Client: The target is a (2Fe-2S)-binding protein from Pseudomonadota: MAFTPITPADMAPGTSRFVQHAGAAFLVVRDGDGTLHALDGLCSHALLPLEGARVRRGHVLCPHHGARFEIATGAAKGPPAHCGLRTWPVREKDAMIELDLSA

The starting nanobody, numbered sequentially like the target, is: QLQLQESGPGLVKPSETLSLTCTVSGGSSGFRAYFWGWIRQPPGKGLEWIGHIRDSRYTKYNPSLENRVTISVDTSKNQFSLKLSSVTAADTAVYYCARLAFLGVGLFEPDVRGQGTLVTVSS

Computed backbone of the complex, before any changes:
């Protein structure tokens, strides 16, 4: 397990943040109850960034086509989504959000 | 620090399959998060992108090669591979494996590259 700091932990509940680290892209989500989640930042088929994805009751909404993904699992939730998002273990430590990139 | 090393036969007969493996070591945390690619440089020519892959979910190939190329990953060994079928003398080149940094939609550049391995296609 190798947690790496990637972004400051100054995220409000119910928001997402698109983060690039060493050329890889992630979407960090702090849901409405303050729980952190981390997902792939690019759709695997089209490589479209999820920057600006809205957070709605345990889901993120892709700004490009309105596809919905379950935050906790990355699962696509019906059309038009055709691919899920990979998830990454995430924690908050020392005012930073950290991902376990070895998972 | 991250290191990439190409391996495979340096001589391949015409019509056969060129097969290379890239082994990723050091600083390899997050292998599944990154794009891994193959590029080549024929003698006296510029670099040519062959293709790339991430975590078996996304594979994209140069359209001029796509019907002959397969790139695959073995995440348990931190390895990815290139197979290029039906080779001719035009496939003689120095082959490099690389980690590709995302720059924008459809834009990647190698940010870490192997030393390269010469593959000669000859009878």
């Amino acid at each position: 397990m190798a947690f790496t700091p990637i972004t400051p932990a100054d995220m409000a509940p119910g928001t997402s943040r698109f983060v690039q680290h060493a050329g890889a892209a992630f979407l960090v989500v702090r849901d409405g109850d303050g729980t952190l989640h981390a997902l792939d930042g690019l759709c695997s088929h089209a490589l479209l960034p999820l920057e600006g994805a809205r957070v709605r009751r345990g889901h993120v909404l892709c700004p490009h086509h309105g596809a919905r993904f379950e935050i906790a699992t990355g699962a696509a939730k019906g059309p038009p989504a055709h691919c899920g998002l990979r998830t990454w273990p995430v924690r908050e430590k020392d005012a930073m959000i950290e991902l376990d990139l070895s998972a | 620090q991250l290191q990439l090393q190409e391996s495979g036969p340096g001589l391949v007969k015409p019509s056969e399959t060129l097969s290379l493996t890239c082994t990723v070591s050091g600083g390899s945390s997050g292998f599944r998060a990154y794009f891994w690619g193959w590029i080549r440089q024929p003698p006296g020519k510029g670099l040519e992108w062959i293709g790339h892959i991430r975590d078996s979910r996304y594979t994209k190939y140069n359209p001029s090669l796509e019907n002959r190329v397969t790139i695959s990953v073995d995440t348990s060994k931190n390895q990815f591979s290139l197979k290029l079928s039906s080779v001719t003398a035009a496939d003689t080149a120095v082959y490099y494996c690389a980690r590709l940094a995302f720059l924008g939609v459809g834009l990647f550049e190698p940010d870490v590259r192997g030393q390269g391995t010469l593959v000669t296609v000859s009878s």

Consultant: All structures and binding effects here are inferred by computation, not observed.

Client: In the first round, what is the net effect of Arg54Tyr? The binder's Arg54, in CDR2, forms a salt bridge with target Asp40.

Consultant: A predicted gain in binding, so this becomes the running best. Tyr54 gives up the salt bridge and rests against target Leu42 and Leu47. Covering those nonpolar side chains may be worth more than the arginine's charge pairing.

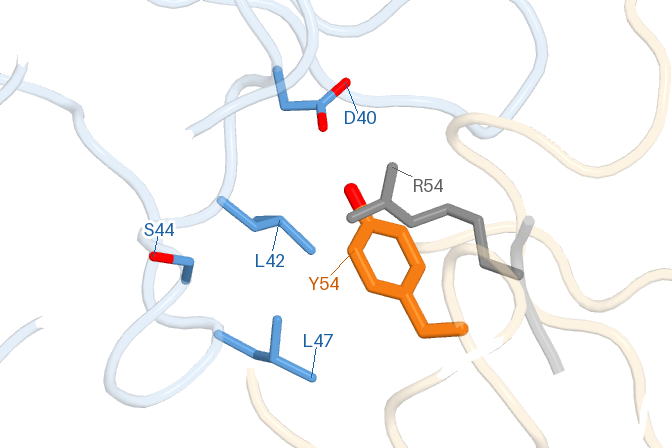
Arg54Tyr, old side chain gray and new orange, with target Asp40, Leu42, Ser44 and Leu47 in blue. Each close-up shows one of several predicted models, with close polar atoms joined by dashes; the discussion ignores those that don't recur across predictions.

Client: Would Ser28Leu/Arg32Gly in CDR1 be a step backward? Ser28 grazes target Leu101 and Ser102. Arg32 lies against target Trp88 and the like-charged Arg86, and hydrogen-bonds to the target backbone at Thr87 and Ala103.

Consultant: Yes, predicted binding worsens sharply, and no reliable pose emerges. Glycine may remove useful contacts and loosen the loop, though the two mutations aren't separated.

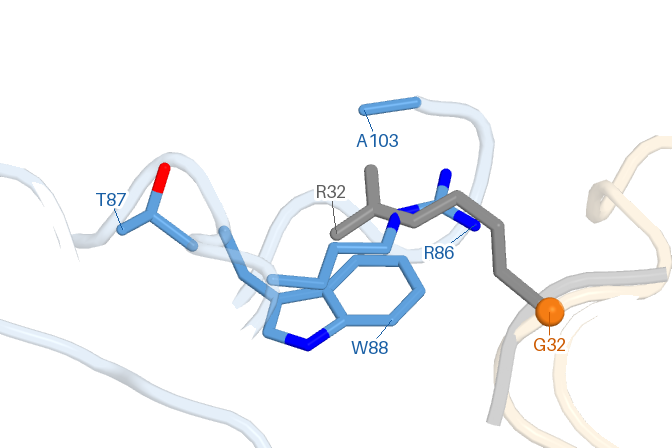
Arg32Gly with target Arg86, Thr87, Trp88 and Ala103.

Client: Should I expect a boost from Ser28Leu/Arg32Gly/Ala33Ile? The additional site, Ala33, nestles against target Phe26 and Trp88.

Consultant: No, expect a steep decline from the running best, again with uncertain placement. Isoleucine doesn't rescue the other two mutations, and their damage hides its own effect.

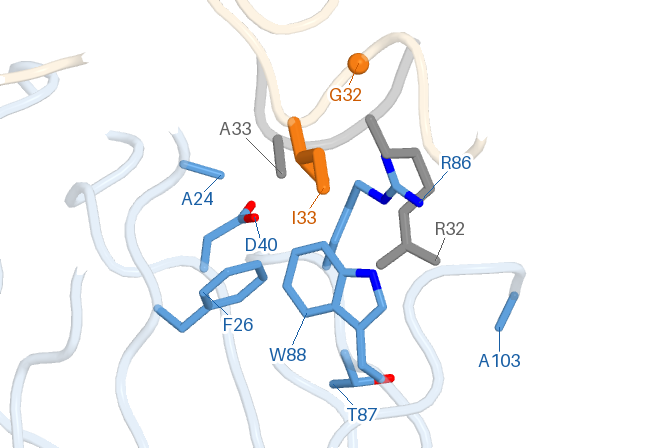
Ala33Ile and Arg32Gly with target Phe26, Arg86 and Trp88.

Client: Does Arg57Lys/Phe102Asp strengthen or weaken the modelled complex? Arg57 in CDR2 touches target Cys83 and hydrogen-bonds to target Gly84's backbone. Phe102 in CDR3 meets target Gln20 and Leu42, with backbone hydrogen bonds to target Gln20 and Gly23.

Consultant: It is predicted to weaken it greatly, leaving no dependable pose. I suspect the cost of putting a charge beside target Leu42, but the lysine could contribute.

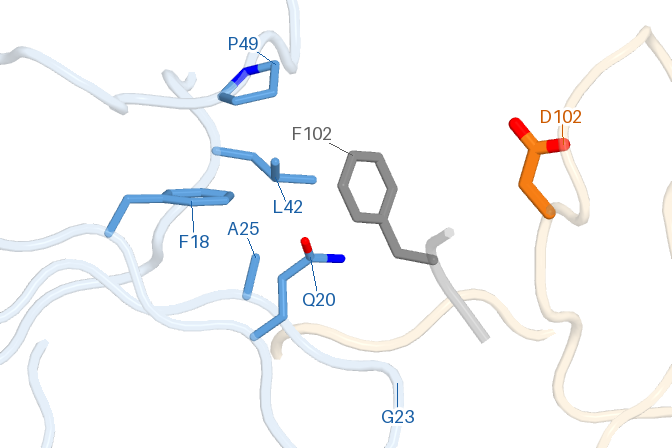
Phe102Asp, overlaid on the earlier design's pose, with target Phe18, Gln20, Leu42 and Pro49.

Client: Is the nanobody predicted to bind better with Tyr54Lys/Tyr58Val? Both CDR2 tyrosines touch target Leu47, with Tyr54 also on target Leu42 and Tyr58 on target Ser44.

Consultant: Yes, better in the prediction, and both carry forward. Lys54 restores the salt bridge to target Asp40, while Val58 keeps the Leu47 contact, now shared with the binder's Phe35. The pair plausibly satisfies both the acid and the neighbouring nonpolar surface.

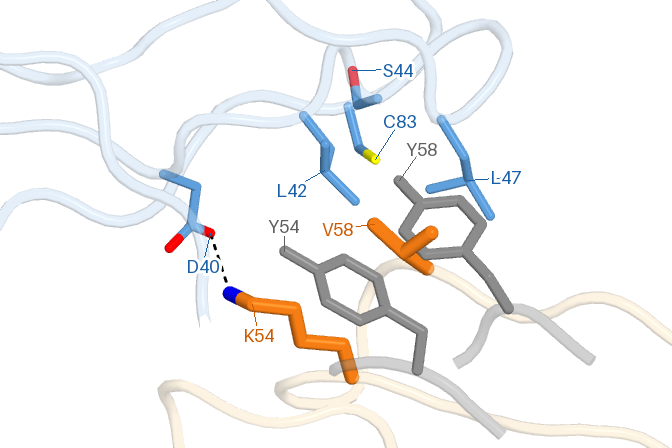
Tyr54Lys and Tyr58Val with target Asp40, Leu42, Ser44 and Leu47.

Client: Is Phe35Val/Thr59Ser/Phe102Leu/Leu103Val favourable? Phe35 in CDR1 touches target Leu42 and Leu47. Phe102 meets target Gln20, Leu42 and Pro49 and bonds to target Gly23's backbone. Thr59 and Leu103 make no lasting contact.

Consultant: Yes, it is computed to be favourable, and all four join the running best. Leu102 loses the backbone bond but keeps the packing and adds target Phe18. Val35 only brushes target Leu42, while Ser59 and Val103 stay unengaged. Leucine may fit this hydrophobic patch better, though no mutation can take sole credit.

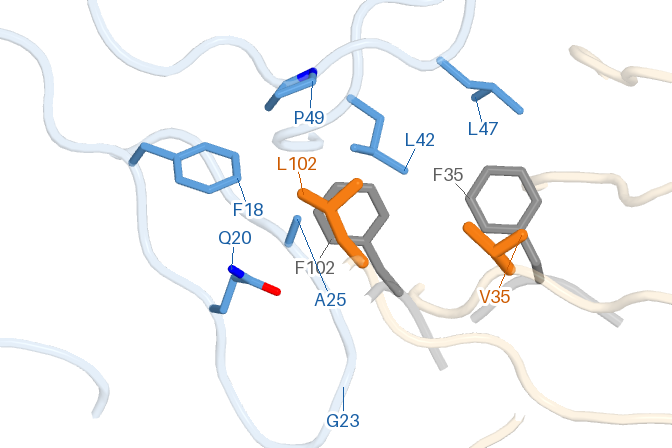
Phe102Leu and Phe35Val with target Phe18, Leu42, Leu47 and Pro49.

Client: What is the net effect of Gly30Trp/Arg32Glu/Lys60Trp/Leu102Thr? Gly30 shares a backbone hydrogen bond with target Leu101, Arg32 leans on target Arg86, Lys60 touches target Leu47, and Leu102 occupies that hydrophobic patch.

Consultant: A large predicted loss, with no trustworthy pose. Glutamate might seem a natural partner for target Arg86, but any benefit could be swamped by two bulky tryptophans and the smaller, more polar Thr102.

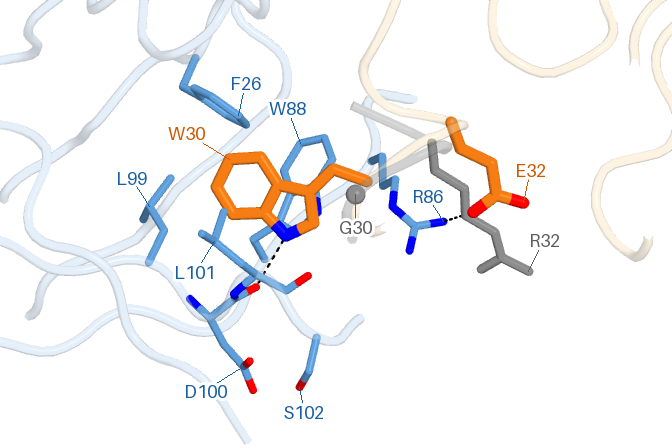
Gly30Trp and Arg32Glu with target Arg86, Trp88 and Leu101.

Client: Would Ala33Leu/Leu100Ser/Leu102Met/Val105Tyr be a step backward? Ala33 sits against target Phe26 and Trp88. In CDR3, Leu100 skims target Gly23, Leu102 covers the same patch, and Val105 touches target Pro49.

Consultant: Yes, modelled binding falls a long way, and the binder can't be placed reliably. Crowding from Leu33 or Tyr105 is possible, but there are no dependable contacts to check.

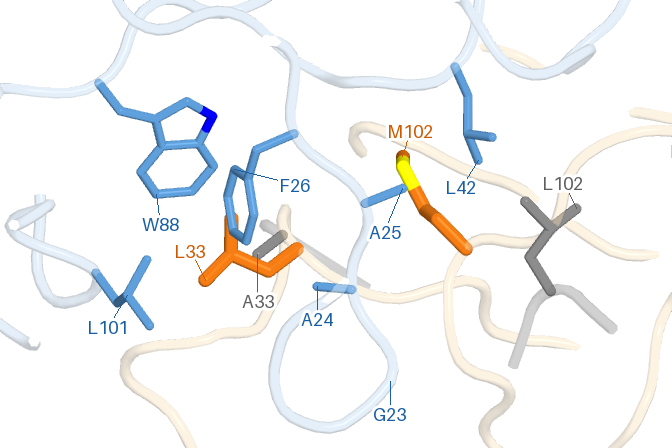
Leu102Met and Ala33Leu, overlaid on the earlier design's pose, with target Phe26, Leu42 and Trp88.

Client: Should I expect Arg32Ile/Asp55Thr/Gly106Glu/Phe108Tyr to boost binding? Arg32 and Asp55 lie near like charges, target Arg86 and Asp40 respectively. In CDR3, Gly106 grazes target Leu48 and Pro49, and Phe108 touches target Leu42.

Consultant: No, expect a marked decline. Ile32 meets target Arg86, Trp88 and Ala103, Thr55 has no stable partner, Glu106 lies on target Leu48, and Tyr108 adds a hydrogen bond to target Leu47's backbone. However, Leu102 leaves target Leu42 and Val105 leaves target Pro49. A disturbed CDR3 may outweigh the relief from repulsion.

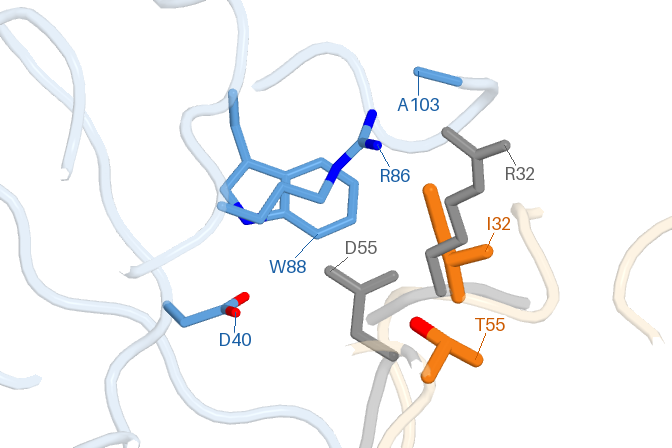
Arg32Ile and Asp55Thr with target Asp40, Arg86, Trp88 and Ala103.

Client: Does His52Val/Asp55Thr/Gly104Ala strengthen or weaken the predicted complex? In CDR2, His52 just reaches target Leu47 and Asp55 still neighbours target Asp40. Gly104 in CDR3 has no lasting contact.

Consultant: It strengthens the modelled complex and becomes the running best. The new residues add no contacts themselves. Elsewhere, Arg57 bonds to target His82's backbone and Phe108 gains target Leu47, while Leu102 retains only target Phe18 and Pro49. Removing repulsion between the two acids is a plausible reason, though it isn't isolated.

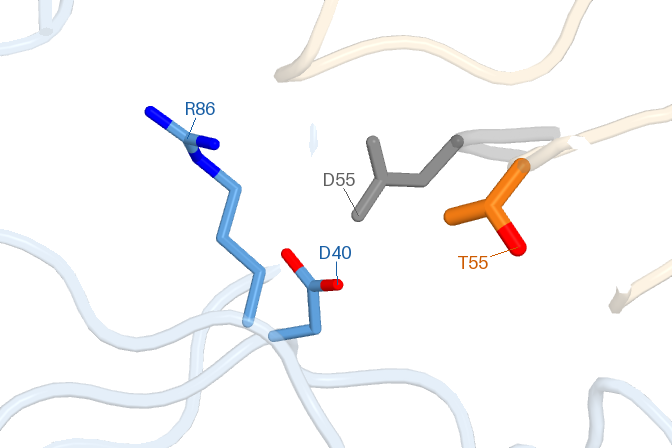
Asp55Thr with target Asp40 and Arg86.

Client: Is computed binding better with Ser29Leu/Val35Trp? In CDR1, Ser29 lightly touches target Leu101, and Val35 brushes target Leu42.

Consultant: No, it is predicted to be much worse, without a credible pose. Light contact needn't mean spare room, and tryptophan may be too large here.

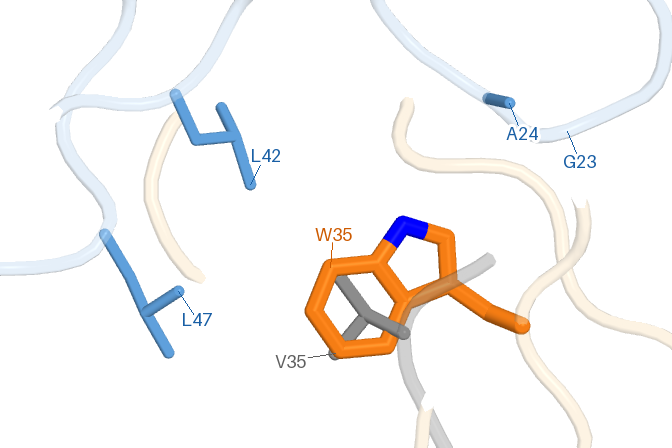
Val35Trp with target Gly23, Ala24, Leu42 and Leu47.

Client: Is Ala33Ile/Val52His/Leu102Tyr favourable? Ala33 contacts target Phe26 and Trp88, Val52 skims target Leu47, and Leu102 rests on target Phe18 and Pro49.

Consultant: No, the prediction is strongly unfavourable. Ile33 trades target Phe26 for Ala24, and His52 stays marginal. Tyr102 adds target Gln20 and Leu42 and a backbone bond to target Gly23. Yet Arg57 loses target His82 and Cys83, and Phe108 loses target Leu47, suggesting that the added bulk shifts the binder.

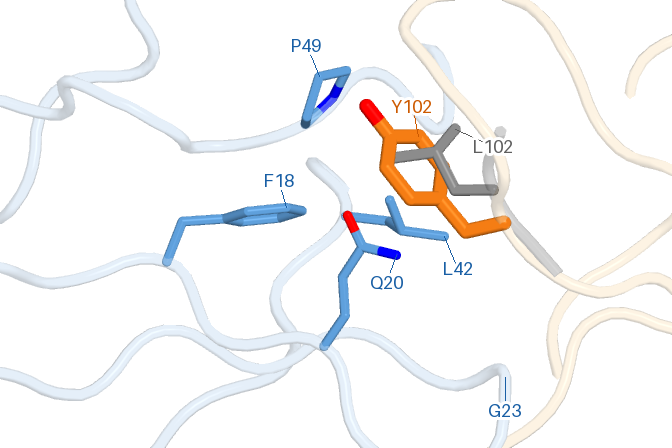
Leu102Tyr with target Phe18, Gln20, Gly23, Leu42 and Pro49.

Client: What is the net effect of Tyr34Phe/Leu100Phe? Tyr34 in CDR1 hydrogen-bonds to target Ala22's backbone and lies over target Gly23 and Ala24. Leu100 grazes that same glycine.

Consultant: A net loss in predicted binding. Phe34 keeps the packing but lacks the hydrogen bond, Phe100 gains nothing, and Leu102 slips off target Phe18. The missing hydroxyl is a likely contributor.

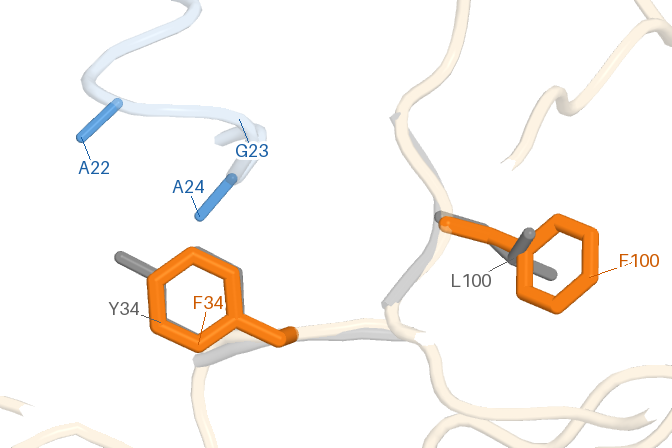
Tyr34Phe and Leu100Phe with target Ala22, Gly23 and Ala24.

Client: Would Lys54Arg/Lys60Asn/Leu102Phe be a step backward? Lys54 pairs with target Asp40, Lys60 now only brushes target Ala46 and Leu47, and Leu102 touches target Phe18 and Pro49.

Consultant: Yes, a big one in the prediction. Arg54 loses the salt bridge, bonding instead to the target backbone at Leu42 and Cys43. It and Asn60 both touch target Leu47. Phe102 adds target Gln20, Gly23 and Leu42, but Arg57 again loses target His82 and Cys83. Both the lost charge pair and the ring's bulk could matter.

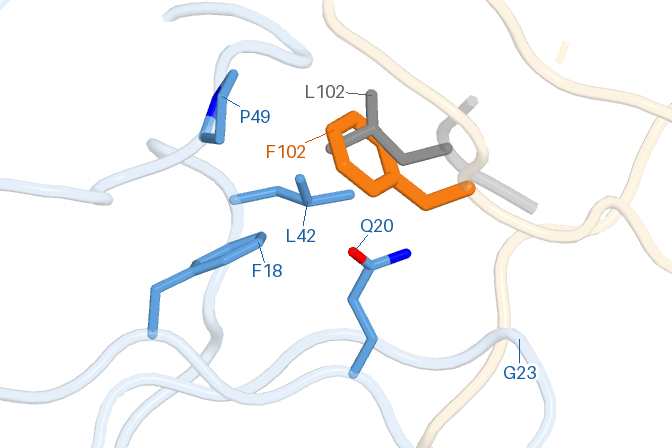
Leu102Phe with target Phe18, Gln20, Gly23, Leu42 and Pro49.

Client: Should I expect a boost from Leu102Trp alone, replacing the leucine on target Phe18 and Pro49?

Consultant: No, expect a large drop. Trp102 keeps both contacts and adds target Gln20, Leu42 and a backbone bond to target Gly23. Meanwhile, the binder's Tyr34 and Arg57 lose their hydrogen bonds, and Phe108 leaves target Leu47. This single mutation suggests that a large ring here gains local contact at the expense of the wider interface.

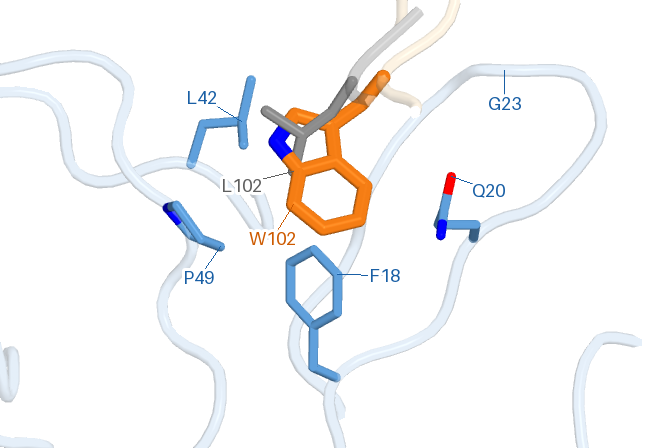
Leu102Trp with target Phe18, Gln20, Gly23, Leu42 and Pro49.

Client: Does Gly30Gln/Arg32Tyr/Arg57Ser/Asp111Ile strengthen or weaken the modelled complex? Gly30 bonds to target Leu101's backbone, Arg32 lies on target Arg86, Arg57 holds target His82 and Cys83, and Asp111 in CDR3 skims target Ala22 and Gly23.

Consultant: It is expected to weaken it. Gln30 touches target Leu101 without the backbone bond, and Tyr32 stays on target Arg86. Ser57 scarcely reaches target Cys83, and Ile111 remains peripheral. Lost hydrogen bonds, including the binder's Tyr34 bond, may explain the decline.

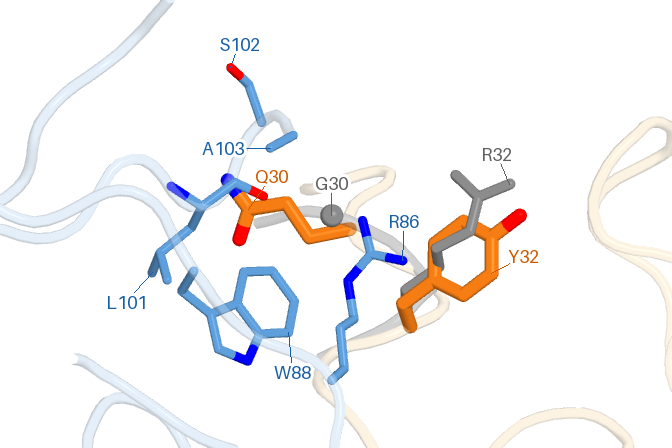
Arg32Tyr and Gly30Gln with target Arg86, Trp88 and Leu101.

Client: Is predicted binding better with Ala33Gly/Lys54Tyr/Val58Tyr/Leu102Tyr? Ala33 meets target Phe26 and Trp88, Lys54 pairs with target Asp40, Val58 touches target Ser44 and Leu47, and Leu102 sits on target Phe18 and Pro49.

Consultant: No, it is computed to be far worse. Tyr54, Tyr58 and Tyr102 pack broadly and hydrogen-bond to the target backbone at Leu42, His45 and Gly23 respectively. But Gly33 keeps only glancing contacts, the salt bridge disappears, and Arg57 loses target His82. Those losses apparently outweigh the aromatic packing.

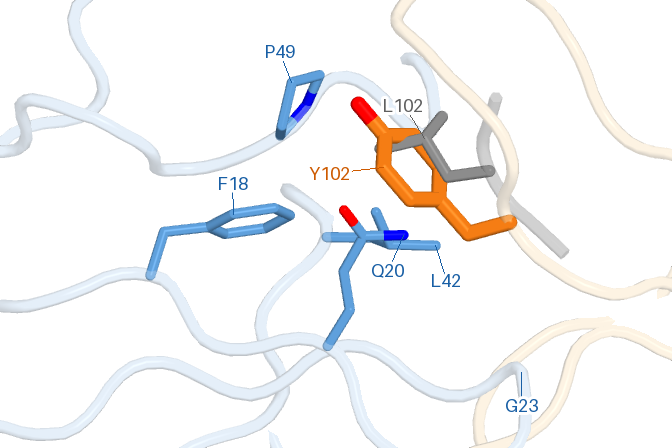
Leu102Tyr with target Phe18, Gln20, Gly23, Leu42 and Pro49.

Client: Is Val58Ser favourable? Val58 rests against target Ser44 and Leu47.

Consultant: No, it is predicted to be unfavourable. Ser58 keeps target Ser44 and hydrogen-bonds to its backbone but loses target Leu47, while Leu102 loses target Phe18. Nonpolar cover for target Leu47 seems more valuable than the new bond.

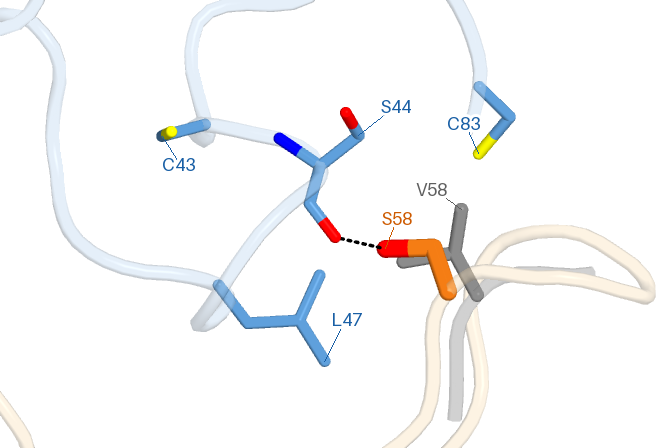
Val58Ser with target Cys43, Ser44, Leu47 and Cys83.

Client: Which design is best overall?

Consultant: The one carrying Phe35Val/His52Val/Arg54Lys/Asp55Thr/Tyr58Val/Thr59Ser/Phe102Leu/Leu103Val/Gly104Ala. It is predicted to bind far better than the start, with a confidently modelled interface.

Its sequence is: QLQLQESGPGLVKPSETLSLTCTVSGGSSGFRAYVWGWIRQPPGKGLEWIGVIKTSRVSKYNPSLENRVTISVDTSKNQFSLKLSSVTAADTAVYYCARLALVAVGLFEPDVRGQGTLVTVSS

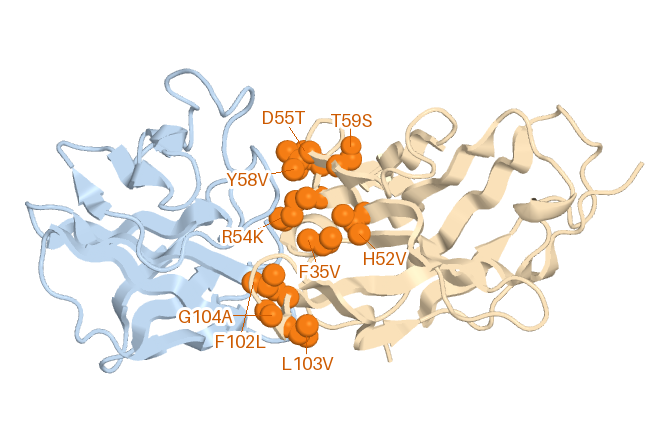
The final complex, target pale blue and binder pale orange, with side chains that differ from the start as orange spheres.

Client: What does this target want from a binder?

Consultant: The predictions favour a balanced fit across all three loops. In CDR1, that means Gly30 bonding to target Leu101's backbone, a small Ala33 against target Phe26 and Trp88, and Tyr34 bonding to target Ala22. Arg32 stays despite neighbouring target Arg86: every variant replacing it fares worse, though all carry other mutations.

In CDR2, they favour a positive Lys54 and an uncharged residue 55 near target Asp40, a long Arg57 reaching target His82 and Cys83, and a compact, nonpolar Val58 on target Leu47. In CDR3, they favour hydrophobic side chains, with Leu102 on target Phe18 and Pro49, Val105 on that proline, and Phe108 on target Leu42 and Leu47.

They argue against tryptophan at binder position 102 and serine at 58. Less directly, since the mutations come in groups, they discourage other aromatic or polar residues at 102, bulk at 33 and tryptophan at 35. Above all, they disfavour extra contact at one position when it costs hydrogen bonds and packing in the other loops.